# Designing a minibinder for a MerR-like DNA binding protein

The binder covers a patch of a Streptomyces MerR-like DNA binding protein where helices meet strands. Leucine, valine, isoleucine and proline make this surface largely hydrophobic, with acidic side chains close by.

Target sequence: MEELAAKAGITVRTLRFYRERGLIPPPRRQGRIAWYDERHLARLHTIAALLERGHTLSGIADLTAAFESGRDAGEALGLVEPTEETPVRLTPEALADHFAGEVTPENLAAALDLGYLAVDGEEIVHISRRLLDVSAALVREGIPLAAVLAAGREVRAHADALARLFVDLLHAHAHASDQDLSRLRPLAKHVVEAELSLAMDRRLAEGPDGS

Starting design, a 64-residue minibinder: PTPRERAVEMIEKHFKLLRVLRPRDPALADELLELLRETYREEGYSEEFERFAEAYRRAVAAAQ

The predicted pose of the binder on its target:
């Protein structure tokens, strides 16, 4: 318990308080010894991030329970989380308000297929506030939501390939400690961002008709 | 998971969404249901889809 609290940057009293509120699962027990694992640490980082953004503890409990039950093999395969994305809980009406009448059957099916949306009880959860915000901003700029989602599908395919590349690189060349993964993940994203910037510069210089 | 197992998971997720939508916008939910029926028919998963659709139909009827 003390070790987990130290890794999460909180007091043992705060950790006990979260456990008593049901915000983290109970430890696994082996005799009288309580075992905490990487999933407990990931949950604590998620709680801290959501609190910083003004969420309530009851809202966090609902969101984390929904995402923990809906999150699956990808995170369990050793990608060592926490997630960097902040989920957003929405009513169907609030979702419609973001997209000005473009919440159609086709767009809903596409968003669910991409894993952008999930259901928790009676509510819709968007997996990422920043993806939601950027998608809404693109629609406000006049890009149809269907086109935004189609582009997102293609970006997802490339992101999956890039994620595989960097995970394989890590497994081949690094000791799989929490600190190695924490150091390497931001660097991988920086490489991708820089290469994308260079690729866009080159493409814009070429023009659409080879000009 | 196998392609069939992935399809079944996605079908289940769609029916969870349909259950949230239907009380709020029945027309949208009915349109989405028919779109999904055709989609999974074309992909060869009609049997799996119709099992979930039958459970959904019963749930909708029980709520009325």
């Amino acid at each position: 318990m003390e070790e987990l609290a130290a890794k999460a940057g909180i007091t043992v009293r705060t950790l006990r308080f979260y456990r008593e509120r049901g915000l983290i699962p109970p430890p696994r027990r082996q005799g009288r010894i309580a075992w905490y694992d990487e999933r407990h640490l990931a949950r604590l980082h998620t709680i801290a991030a959501l609190l910083e953004r003004g969420h309530t503890l009851s809202g966090i409990a609902d969101l984390t329970a929904a995402f923990e039950s809906g999150r699956d093999a990808g995170e369990a395969l050793g990608l060592v989380e926490p997630t960097e994305e902040t989920p957003v809980r929405l009513t169907p009406e609030a979702l419609a308000d973001h997209f000005a009448g473009e919440v159609t059957p086709e767009n809903l099916a596409a968003a669910l297929d991409l894993g952008y949306l999930a259901v928790d009880g009676e509510e819709i959860v968007h997996i990422s506030r920043r993806l939601l915000d950027v998608s809404a901003a693109l629609v406000r700029e006049g890009i149809p939501l269907a086109a935004v989602l189609a582009a997102g599908r293609e970006v997802r395919a490339h992101a999956d390939a890039l994620a595989r590349l960097f995970v394989d690189l890590l497994h081949a060349h690094a000791h799989a400690s929490d600190q190695d993964l924490s150091r390497l993940r931001p660097l991988a994203k920086h490489v991708v961002e820089a290469e994308l910037s260079l690729a866009m510069d080159r493409r814009l210089a070429e023009g659409p008709d080879g000009s | 998971p196998t392609p069939r197992e992935r399809a079944v998971e996605m079908i289940e997720k769609h029916f969870k969404l349909l259950r949230v939508l239907r009380p709020r916008d029945p027309a949208l939910a009915d349109e989405l249901l028919e779109l999904l029926r055709e989609t999974y028919r074309e992909e060869g998963y009609s049997e799996e889809f119709e099992r979930f659709a039958e459970a959904y139909r019963r749930a909708v009827a029980a709520a009325q």

The binder's first helix runs from the target's Leu112 and Asp113, past Val119, to Pro92 and Glu93. Its second helix rests around the target's Pro105. All structures and binding effects here are computed, not measured. In each round, a script mutates the running best and the variant is compared with it.

1. Would P1M with V20L loosen the binder's hold on the target? Yes, the predicted hold is weaker. The binder's Pro1 is a loop residue with no lasting target contact, while Val20, in the first helix, lies against the target's Pro92, Val119 and Glu122. The variant cannot be placed reliably, so contacts do not explain the loss. The starting design stays.

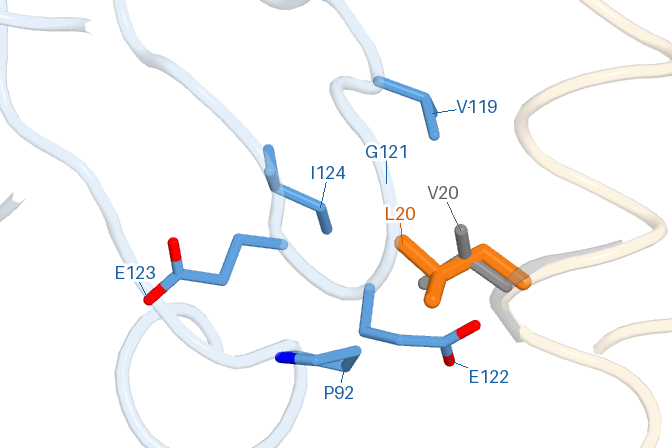
V20L near the target's Pro92, Val119 and Glu122, with the old side chain gray, the new one orange and target residues blue. Throughout, dashed lines are the polar contacts of just the one model drawn; the description keeps to bonds found in a majority of the models.

2. What happens when the binder carries L17V and L35V? Predicted binding deteriorates sharply, and neither is kept. Leu17, in the first helix, nestles among the target's Leu108, Val119 and Ile124, and Leu35, in the second, meets the target's Pro105 and Glu106. No dependable complex emerges, but valine is shorter and less suited to helices, so it may loosen both patches.

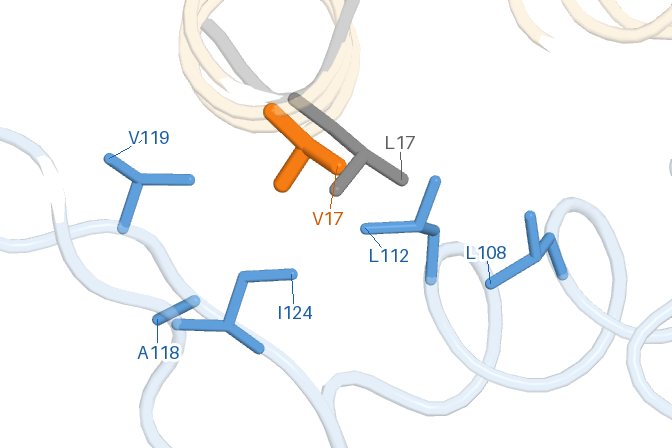
L17V beside the target's Leu108, Val119 and Ile124.

3. What do E31Y and L35R do to binding? They are predicted to weaken it, and both are dropped. The binder's Glu31 and Leu35 both touch the target's Pro105 from the second helix. The variant's placement is uncertain, though arginine may cover that nonpolar ring less well than leucine.

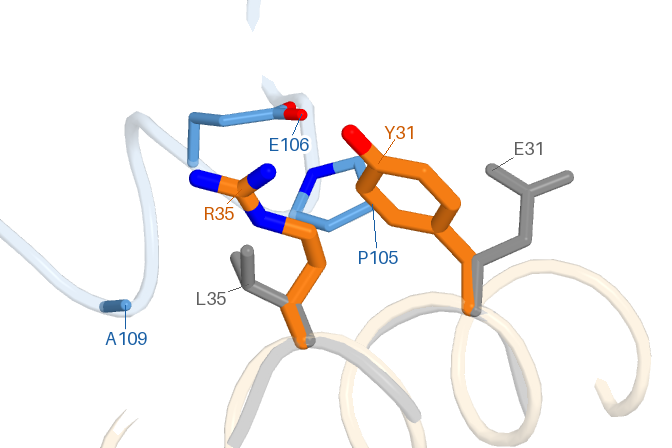
E31Y and L35R laid onto the earlier pose, by the target's Pro105 and Glu106.

4. Does V20L with T39R tend to improve or spoil binding? It greatly improves predicted binding, and this variant becomes the running best. Leu20 keeps valine's contacts and also reaches the target's Ile124. In the second helix, Thr39 has no steady partner, whereas Arg39 forms a salt bridge with the target's Asp113. V20L also appears in the losing first round, which hints that the new charge pair matters, but neither mutation is tested alone.

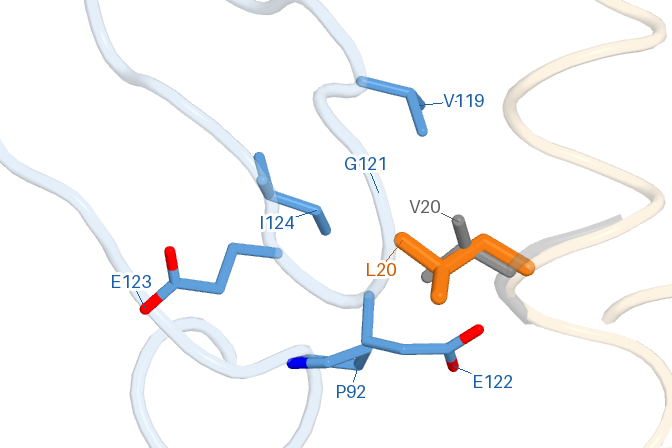
V20L among the target's Pro92, Val119, Glu122 and Ile124.

5. Would H14F with R41A compromise the hold? Unlikely: the modelled hold tightens, and both join the running best. In the first helix, His14 touches the target's Ala109 and Leu112 and hydrogen-bonds to Asp113. Phe14 keeps only the nonpolar contacts, and the binder's Met10 also loses touch with Asp113. A more hydrophobic ring may suit this spot. Position 41, in the second helix, has no steady contact either way, though alanine could help by stabilizing the helix.

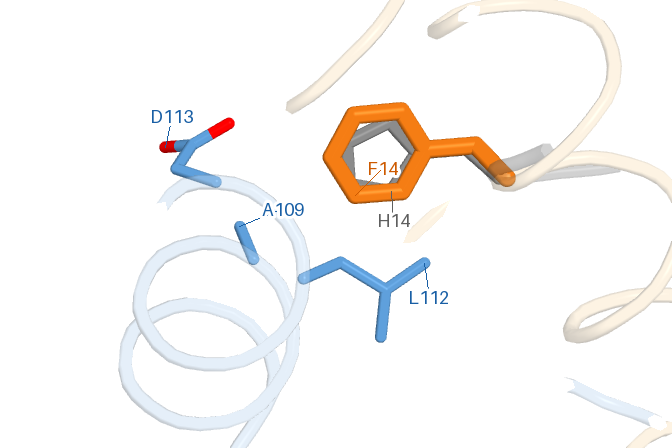
H14F beside the target's Ala109, Leu112 and Asp113.

6. What happens to binding with K13W and L32Y? It is predicted to fall steeply, so the running best stands. Lys13, in the first helix, only grazes the target's Leu77 and Leu112, while Leu32, in the second, leans on the target's Pro105. Two bulky rings may crowd the interface, but there is no trustworthy pose to confirm it.

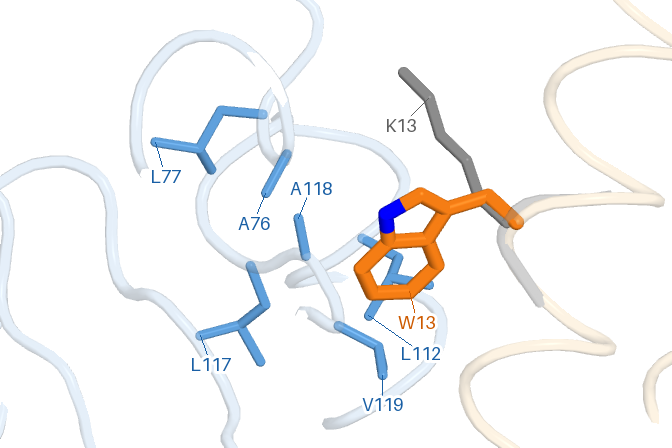
K13W laid onto the earlier pose, near the target's Leu77 and Leu112.

7. What do L17I and R39L do to binding? They weaken it greatly in the prediction and are discarded. Leucine cannot replace Arg39's salt bridge to the target's Asp113. Isoleucine branches nearer the backbone than Leu17 and may fit less well against the target's Leu108, Leu112 and Val119. With the variant's placement unresolved, both explanations are inferences.

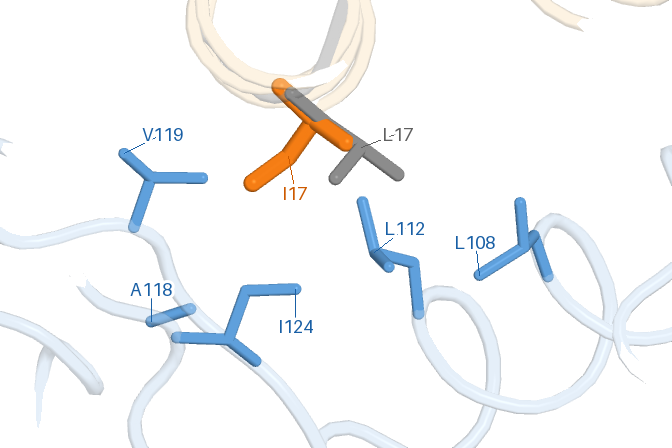
L17I laid onto the earlier pose, among the target's Leu108, Leu112 and Val119.

8. Do L32F and L35A help or harm binding? They do considerable harm to computed binding, and neither is retained. Phe32 keeps the target's Pro105 and adds Leu108 and Ala109. However, Ala35 loses the target's Glu106 and only brushes Pro105, and the binder's Leu28 loses the target's Leu108. The added contacts apparently fail to make up for the lost leucine packing.

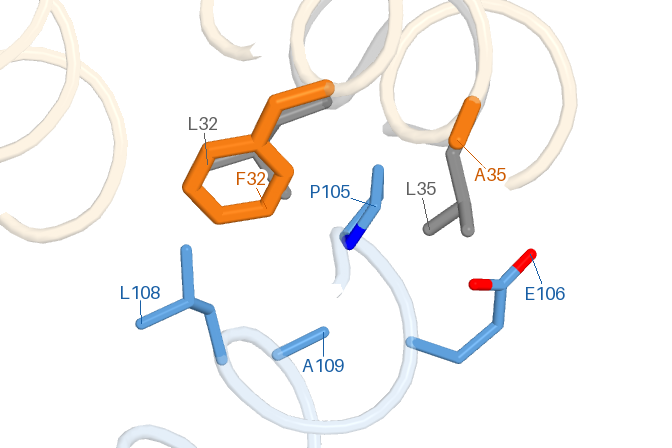
L32F and L35A against the target's Pro105, Glu106, Leu108 and Ala109.

9. Would L32R with L35K loosen the hold? Yes, the predicted loss is large, and the pair is rejected. Both leucines cover the target's Pro105. With charges in their place, the binder sits differently: Arg32 touches the target's Ala76 and Leu77 and hydrogen-bonds to the Ala76 backbone, while Lys35 finds no stable partner. The proline patch seems to need nonpolar cover, despite the acidic residues nearby.

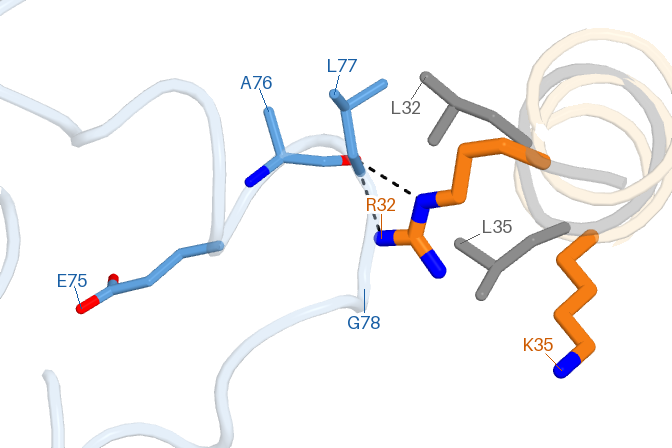
L32R and L35K with the target's Ala76 and Leu77, the old binder laid onto the new pose.

10. What happens when the binder carries R24S and L28S? Modelled binding deteriorates badly, leaving the running best unchanged. Arg24, in the first helix, rests on the target's Pro92 and forms salt bridges with Glu93 and Glu122. Ser24 keeps none of this. Leu28, in the second helix, spans the target's Thr104, Pro105 and Leu108, whereas Ser28 hardly reaches Pro105. The binder's Leu35 loses that proline too. Small, uncharged serine probably cannot do either job.

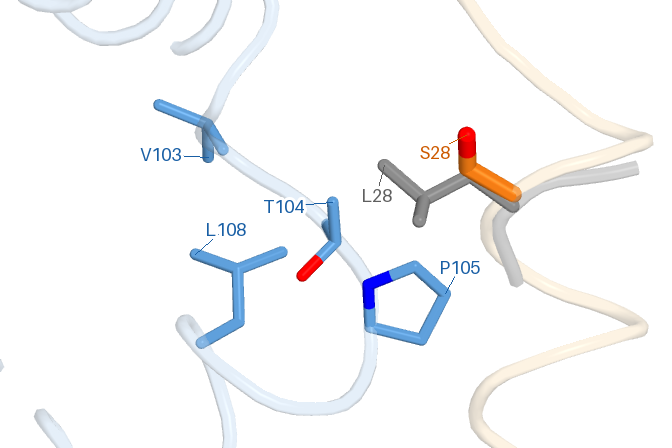
L28S beside the target's Thr104, Pro105 and Leu108.

11. What do A27E and R39T do to binding? They sharply weaken predicted binding and are set aside. Position 27, in the second helix, makes no lasting target contact before or after. Restoring Thr39 removes the salt bridge to the target's Asp113, and the binder's Leu17 slips off the target's Leu112. The lost bridge is the likeliest cause, although Glu27 also adds negative charge to a binder facing an acidic surface.

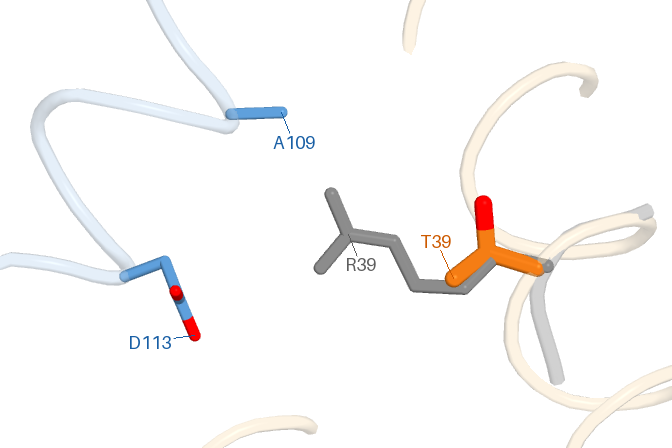
R39T near the target's Ala109 and Asp113.

12. Does F14L with R39Y improve or spoil binding? It is expected to spoil it severely, so neither carries forward. Leucine offers less surface than Phe14 to the target's Ala109 and Leu112, and tyrosine lacks the charge that pairs Arg39 with the target's Asp113. Either could matter, but the variant has no convincing bound arrangement to inspect.

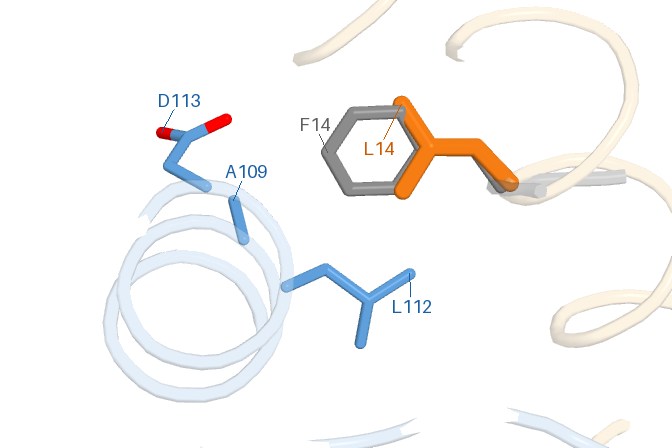
F14L laid onto the earlier pose, by the target's Ala109, Leu112 and Asp113.

13. Would F14E with L17I compromise the hold? Yes, the computed hold is far weaker, and the running best stays. Both positions still touch the target's Leu112, but Glu14 loses the target's Ala109 and Ile17 its Leu108. The binder's Met10 also comes off Leu112. Glutamate is probably a poor match for a nonpolar spot beside the target's Asp113.

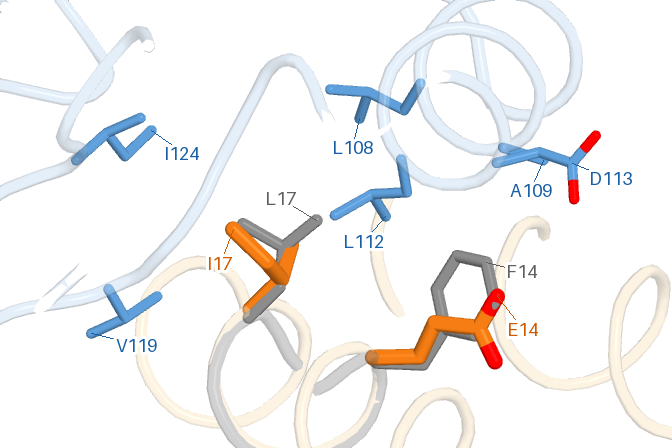
F14E and L17I among the target's Leu108, Ala109, Leu112 and Asp113.

14. What happens to binding with F14A and L17I? Predicted binding drops a long way, and both are discarded. Ala14 loses the target's Ala109 and merely skims Leu112, while Ile17 trades the target's Leu108 for Ile124. No charge is added here, which suggests that losing the ring is itself costly, though L17I may share the blame.

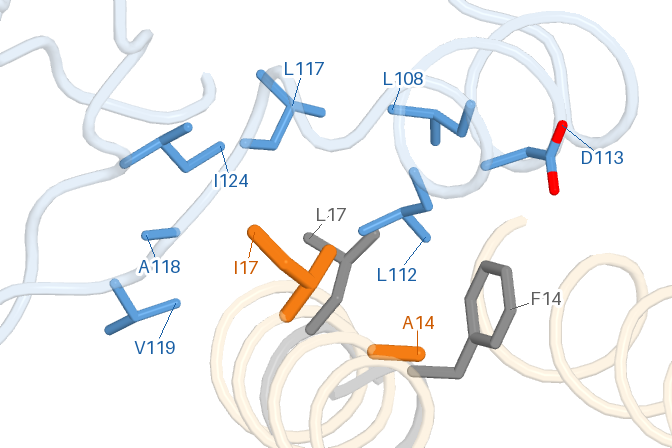
F14A and L17I near the target's Leu108, Leu112, Val119 and Ile124.

15. What do L17V and L20Y do to binding? They are predicted to weaken it greatly, and neither is kept. Valine may fall short of Leu17's partners on the target, Leu108, Leu112 and Val119. Tyrosine may be too large for Leu20's place between the target's Pro92 and Ile124. Without a reliable pose, both ideas remain tentative.

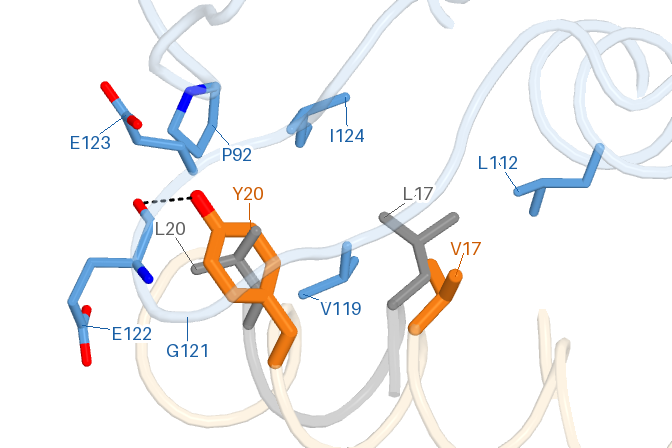
L17V and L20Y beside the target's Pro92, Leu112, Val119 and Ile124.

The best design overall comes from round 5. It carries H14F, V20L, T39R and R41A, and is predicted to bind far better than the start, with a confidently modelled interface.

Final sequence: PTPRERAVEMIEKFFKLLRLLRPRDPALADELLELLRERYAEEGYSEEFERFAEAYRRAVAAAQ

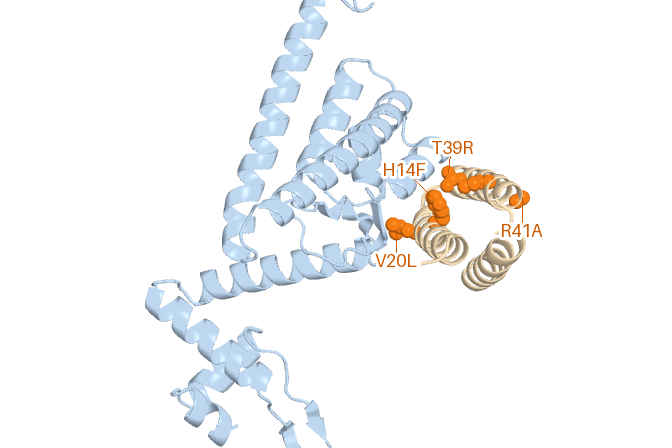
The final complex, with the target pale blue, the binder pale orange and the side chains changed by H14F, V20L, T39R and R41A as orange spheres.

For this target, the predictions favor a hydrophobic center flanked by positive charges. On the binder's first helix, that means aromatic Phe14 over the target's Ala109 and Leu112, Leu17 against its Leu108, Leu112 and Val119, and Leu20 reaching its Pro92 and Ile124. On the second, leucines at 28, 32 and 35 surround the target's Pro105. At the edges, the binder's Arg24 pairs with the target's Glu93 and Glu122, and Arg39 with its Asp113.

The predictions disfavor removing either arginine, shrinking positions 14, 28 or 35, placing valine or isoleucine at 17, putting charges at 14, 32 or 35, and adding bulky rings at 13, 20 or 32. Because every mutation is tried with a partner, each single-position preference is an inference.